Side-chain recognition between a minibinder and an acyltransferase

The target was an acyltransferase from Alphaproteobacteria.

Target sequence: MVLSDRHKGDTSLSSLQKSKRRRPVMAQPAPPLKKAKSRGLNRLSFLRTLLVSAKRLFLTRVWGMDIHPSVQFSLSAKFDRTFPVGVHVGRASYLAFNSRILTHDRTRGLYLHTWIGENCFIGGCSLILPGVEIGDNCIVGAGSVVTRHVPARSIVAGNPARVIRSDIEVGEYGRFLDADATESALAEQGLA

Starting minibinder: GLSPENLKVLEDFVADKGEKGRIFYNVAQEHFKDEGEYIVSELKKQGISLREFFQLAFRAYIFN

The predicted pose of the binder on its target:
């Protein structure tokens, strides 16, 4: 008799990581990422920020999802309500337009915990399949279908997604650490 | 929290929405618990009424 396989290897580690993340980390304020935007962009940004914070509060308080308060997302991002306690999103991660995190495998009748680590960028229209664990500091390319564990500091892309770069250096929301320095250097040199 | 005037806006908004309105009411009160009048003031500066904000947030609450 062959029972249904879950993805190999990391089930106990995922449980241990969840246990270790039980205590929220509230010691450090997030640093400012950018200068104030123009007045027109500030209007749209403020409204979007409030709507995202309201939706996040609904997902966590009504549905019981484990979403860190610093998580940002497009209002079109989808979080699986079939097994909502299986949704885990770590600090300073971003879920883009029409991305989707799933926690229910209907073909096998499984409810699985799905993890997105800290400082990740989940690209638009991507699917994170039930039971996947995405490590910290990862970028999921737009339109990807992530079927397996993603090691920390990776870029994955495709369907099924594959690691296309390892050992990347990103900070909050998957932004490459040198992005602000590049923009500042160009501005300082007067380049148009 | 919300001022009595703005709390009435929320109450009027949810009055015809049944159980989903009751749930939304509780979440909205938690959302505005800290600095609620500051948030309402900033919405007004952006040209967004509190009722319009509730309409958009309620749609987001109903559809995931």
């Amino acid at each position: 008799m062959v029972l249904s396989d879950r993805h190999k290897g990391d089930t106990s580690l995922s449980s241990l990581q969840k246990s270790k993340r039980r205590r929220p980390v509230m010691a450090q304020p997030a640093p400012p990422l950018k200068k104030a935007k123009s007045r027109g962009l500030n209007r749209l940004s403020f409204l979007r920020t409030l709507l995202v914070s309201a939706k996040r509060l609904f997902l966590t308080r009504v549905w019981g999802m484990d979403i860190h308060p610093s998580v940002q997302f497009s209002l079109s991002a989808k979080f699986d309500r079939t097994f909502p306690v299986g949704v885990h999103v770590g600090r300073a991660s971003y879920l883009a337009f029409n991305s989707r995190i799933l926690t229910h495998d209907r073909t096998r009748g499984l409810y699985l915990h799905t993890w997105i680590g800290e400082n990740c960028f989940i690209g638009g229209c991507s699917l994170i399949l039930p039971g996947v664990e995405i490590g910290d500091n990862c970028i999921v390319g737009a339109g990807s279908v992530v079927t397996r564990h993603v090691p920390a500091r990776s870029i994955v892309a495709g369907n099924p997604a594959r690691v296309i770069r390892s050992d990347i250096e990103v900070g909050e929301y998957g932004r490459f650490l040198d992005a602000d320095a590049t923009e500042s250097a160009l501005a300082e040199q007067g380049l148009a | 929290g919300l001022s009595p005037e703005n709390l009435k806006v929320l109450e009027d908004f949810v009055a015809d929405k049944g159980e989903k309105g009751r749930i939304f009411y509780n979440v909205a009160q938690e959302h505005f618990k800290d600095e609620g009048e500051y948030i309402v003031s900033e919405l007004k500066k952006q040209g967004i009424s509190l009722r319009e904000f509730f309409q958009l947030a309620f749609r987001a609450y109903i559809f995931n």

All structures and binding changes described here came from computational modelling of the interface, and none was measured.

Round 1. L43V shortened a leucine in the binder's third helix that had rested against target Phe46 and Leu50. The prediction was that L43V weakened binding, and the starting sequence remained the working design. The variant could not be placed reliably on the target. Valine has less reach than leucine and is less suited to a helix, and either property may have mattered.

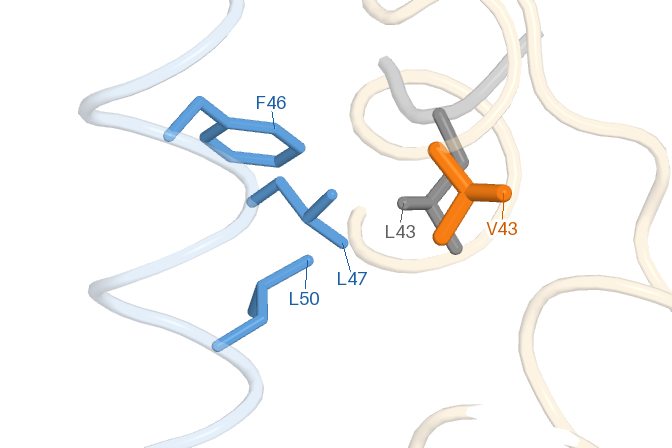
L43V laid onto the earlier pose near target Phe46, Leu47 and Leu50, with the old side chain gray, the new one orange and target residues blue. These views use one predicted model apiece and draw its polar contacts as dashes; only those that persist from model to model count as bonds in the text.

Round 2. A60E put a carboxylate in the binder's fourth helix, where alanine had only grazed target Lys55 and Arg81. With A60E, the binder was predicted to be poorer than the working design. Its docking was uncertain, so the nearby positive charges gave no assurance of a salt bridge. The site may have lacked room for glutamate.

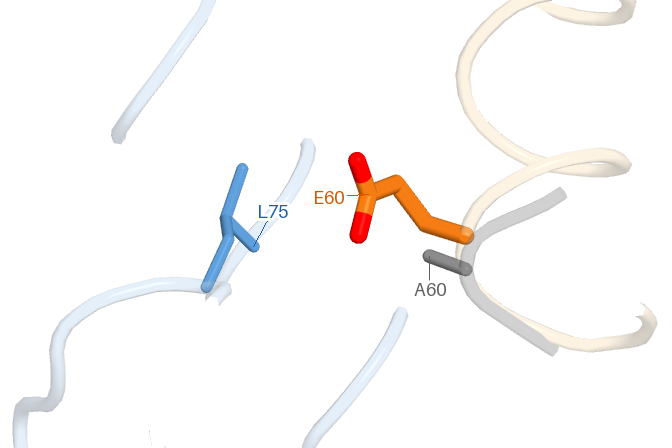
A60E, shown with target Leu75.

Round 3. F53G removed a ring in the binder's fourth helix that had covered target Leu50 and Leu51. The computed effect on binding was unfavorable, and Phe53 stayed. No dependable bound arrangement emerged. Glycine probably left a hole in the nonpolar interface while also loosening the helix.

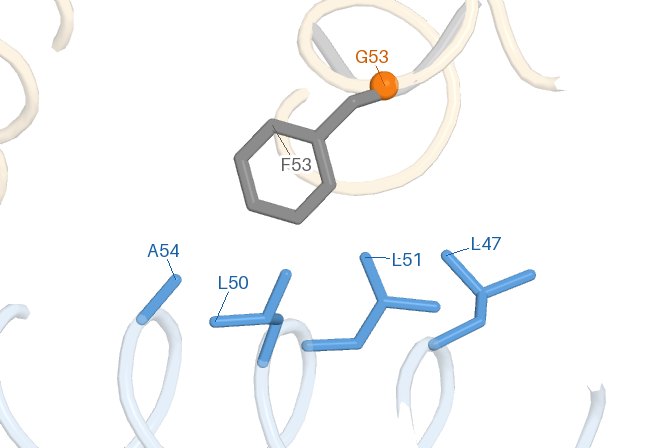
F53G superimposed on the earlier pose, with target Leu47, Leu50, Leu51 and Ala54.

Round 4. N64G replaced the binder's last residue, which had hydrogen-bonded to the backbone of target Phe79 and leaned on Arg81. The modelled outcome was a loss of binding, and the mutation was dropped. The variant's position was poorly defined, but the result suggested that asparagine helped fasten the binder's end to this target loop.

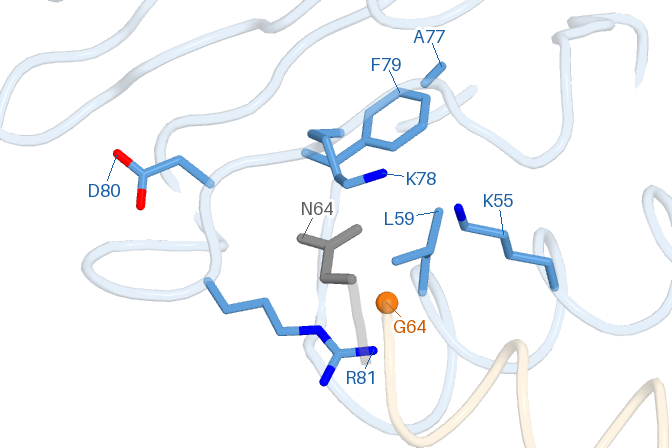
N64G among target Lys55, Leu59 and the stretch from Ala77 to Arg81.

Round 5. E30I changed a glutamate in the binder's second helix that had lain against target Leu57 and Arg61, forming a salt bridge with the latter. The calculation indicated that E30I weakened binding, so Glu30 remained. No trustworthy complex was obtained. Isoleucine cannot pair with arginine's charge, and any nonpolar contact it offered was presumably too little compensation.

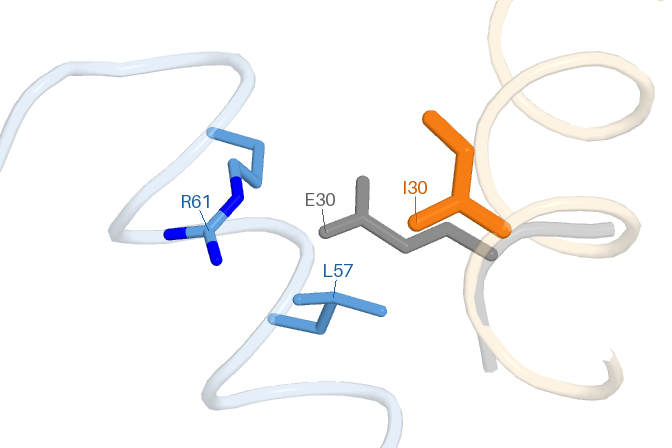
E30I laid onto the earlier pose beside target Leu57 and Arg61.

Round 6. Y61F removed the hydroxyl from a tyrosine in the binder's fourth helix, which had touched target Phe58 and hydrogen-bonded through its own backbone to Arg81. Y61F gave a better predicted binder and entered the working design. Phe61 preserved both interactions and also met target Ala54 and Lys55. Without a polar tip needing water or a bonding partner, the ring could probably settle closer to the target helix.

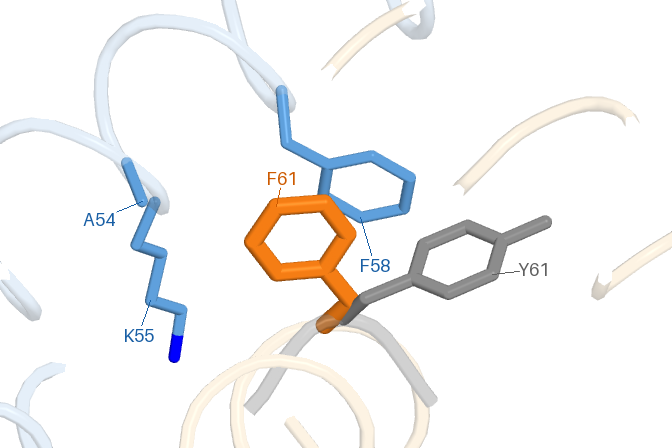
Y61F with target Ala54, Lys55 and Phe58.

Round 7. A57L enlarged an alanine in the binder's fourth helix that had just brushed target Leu51. Its predicted effect on binding was unfavorable, and alanine was retained. The model found no convincing placement for the variant. One possibility was that leucine overfilled a space suited to a methyl group.

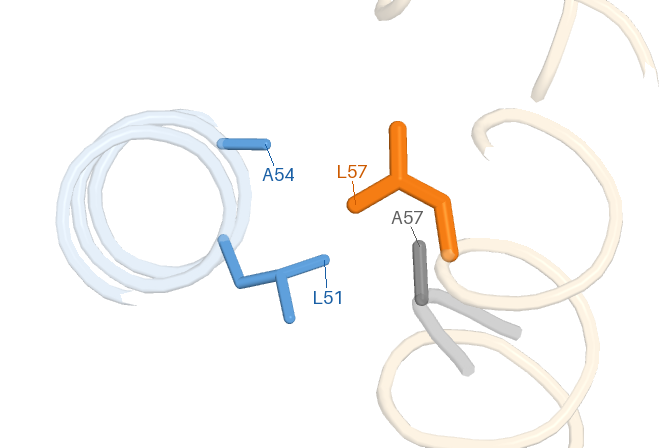
A57L near target Leu51 and Ala54.

Round 8. I62M substituted a flexible side chain for an isoleucine in the binder's fourth helix that had scarcely reached target Arg81. The computed outcome was a loss of binding, and the working design stood. Yet Met62 lay against target Phe58, and binder His31 picked up a contact with target Leu50 relative to the working design. These added contacts did not explain the result.

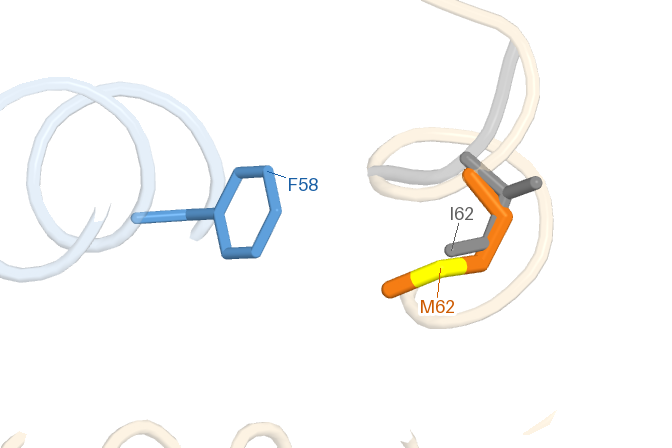
I62M beside target Phe58.

Round 9. H31F exchanged rings in the binder's second helix, where histidine had touched target Ser53 and Ala54 and hydrogen-bonded to the serine. The prediction was that H31F strengthened binding, and it was carried forward with Y61F. Phe31 gave up the hydrogen bond but spanned target Leu50, Ser53, Ala54 and Leu57. On this largely nonpolar helix face, broader hydrophobic coverage apparently outweighed the polar interaction.

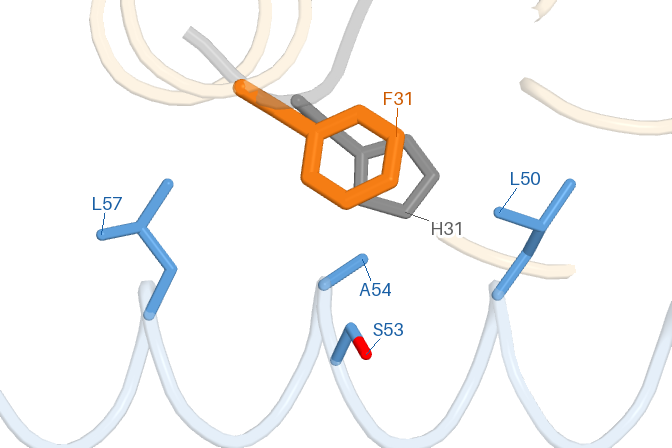
H31F with target Leu50, Ser53, Ala54 and Leu57.

Round 10. E30K reversed the charge of binder Glu30, which still contacted target Leu57 and paired with Arg61. With E30K, the binder was predicted to be far poorer than the working design, and the mutation was set aside. Lys30 still touched Leu57 but brought a positive charge close to Arg61. Together with E30I, this suggested that losing the salt bridge was costly and that repulsion added a further penalty.

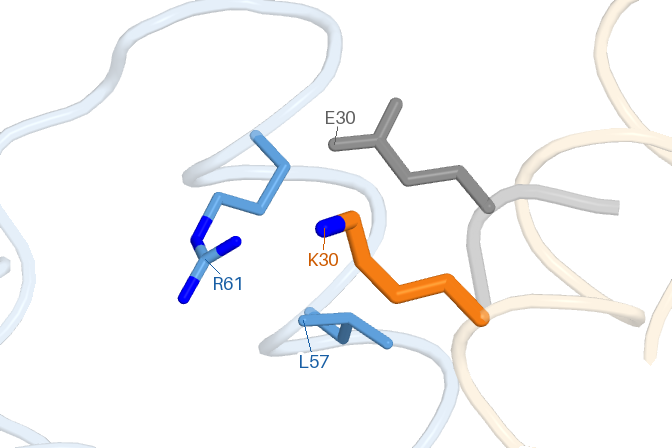
E30K beside target Leu57 and Arg61.

Round 11. E42K reversed a charge in the binder's third helix, where glutamate had rested on target Phe46. The modelled effect on binding was unfavorable, so Glu42 stayed. Lysine touched the same ring, leaving no explanation in the contacts. Longer-range repulsion from this arginine- and lysine-rich part of the target was one possible cause.

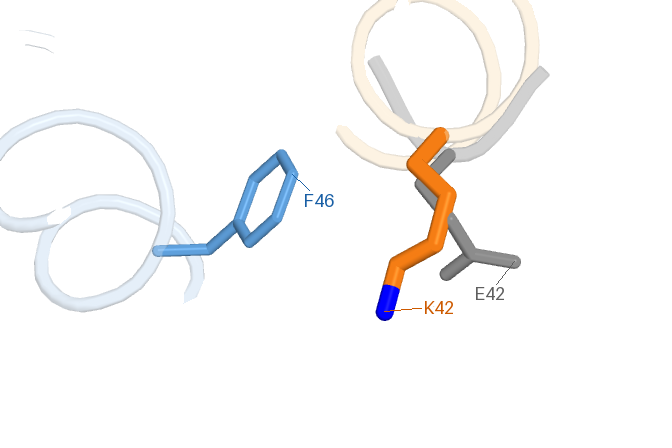
E42K next to target Phe46.

Round 12. A57L was tried again, now alongside binder Phe31, with Ala57 still making only glancing contact with target Leu51. The predicted outcome was again a loss of binding, and alanine remained. This time Leu57 could be seen against target Leu51 and Ala54, but binder Leu56 lost its contact with Leu51, and binder Phe61 lost its backbone hydrogen bond to target Arg81. The larger side chain seemed to wedge its neighbors away from the target.

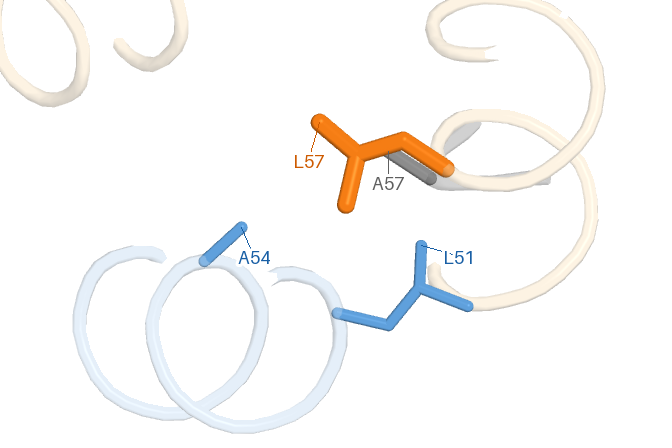
A57L with target Leu51 and Ala54.

Round 13. A28M lengthened an alanine in the binder's second helix that had made no consistent contact with the target. The calculation indicated that A28M greatly strengthened binding, and it joined the working design. Met28 only skimmed target Ala54, too little to account for so large a change. It may have filled space between the binder's helices and steadied the binding face, although that remained conjecture.

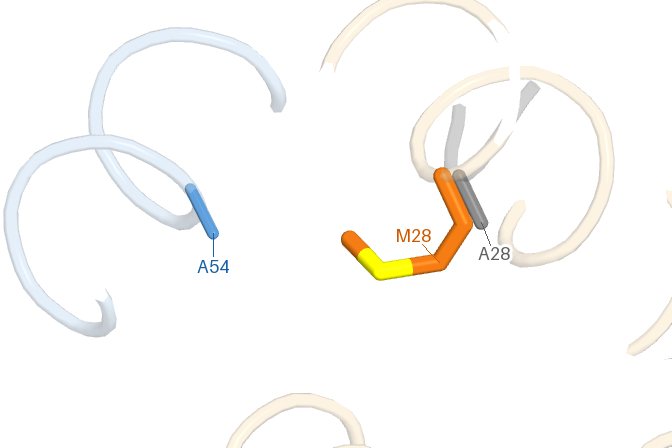
A28M near target Ala54.

Round 14. I48Y/I62F replaced two binder isoleucines with aromatic residues. Ile48, in the loop before the fourth helix, had touched target Leu47, while Ile62 had grazed target Arg81. The pair gave a better predicted binder than the working design, and both mutations were kept. Tyr48 contacted target Arg43 as well as Leu47, and Phe62 met target Phe58. Binder Asn64 also gained hydrogen bonds to target Lys78 and the backbone of Leu75. The rings plausibly extended the interface at both ends, but neither was tested alone, so the credit could not be divided. I62M had already suggested that merely reaching Phe58 was not enough.

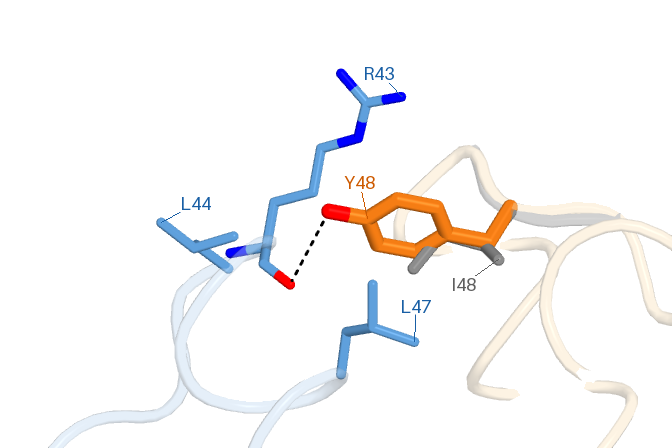
I48Y, with the old binder laid onto the new pose, near target Arg43, Leu44 and Leu47.

Round 15. F63E put a charge in the binder's terminal loop, replacing a phenylalanine that had no lasting contact with the target. The computed outcome was no real change in binding, and the working design kept Phe63. Glutamate found no steady partner either, which probably explained why such different chemistry was tolerated.

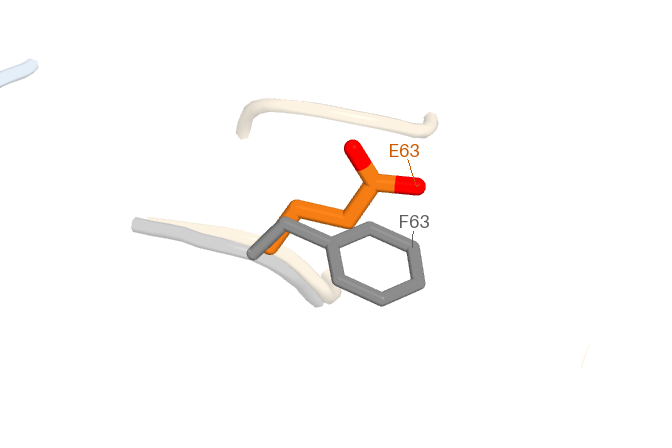
F63E, with no target residue near enough to be drawn.

The best design of the series carried A28M/H31F/I48Y/Y61F/I62F. Its interface was modelled with confidence, and it was predicted to bind far better than the starting sequence.

Final minibinder: GLSPENLKVLEDFVADKGEKGRIFYNVMQEFFKDEGEYIVSELKKQGYSLREFFQLAFRAFFFN

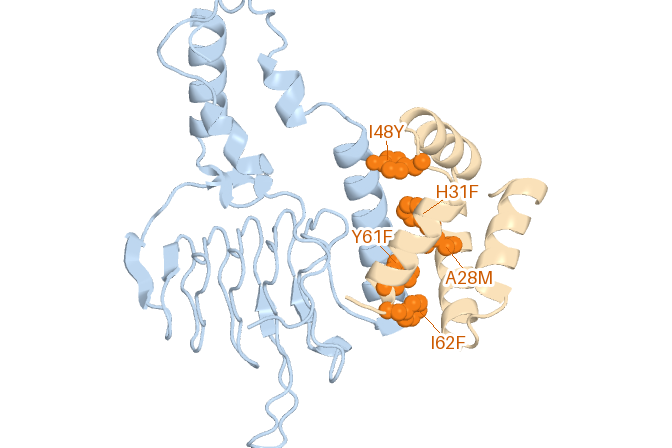
The final complex, with the target pale blue, the binder pale orange and side chains that differ from the start as orange spheres.

The predictions favored a binder that covered the target's nonpolar helical face, from Phe46 to Val62, with closely fitting hydrophobic side chains. On the binder, that meant phenylalanine at positions 31, 53 and 61 and leucine at 43, supported by Ile23, Val27, Ile39 and Leu56, which were never varied. Tyr48 and Phe62 were favored as a pair, and methionine was strongly preferred to alanine at 28 despite little direct contact. Around this core, the model favored two polar anchors: binder Glu30 opposite target Arg61, and binder Asn64 against the target loop containing Leu75 and Lys78.

The changes to avoid in the binder, by the same predictions, were lysine at 42 and especially at 30, loss of either polar anchor, smaller side chains at 43 and 53, and methionine at 62. Alanine fared better than leucine at 57 and glutamate at 60, so a lightly touching residue did not necessarily mark room to grow. Position 63, which had no steady partner on the target, accepted either a ring or a negative charge.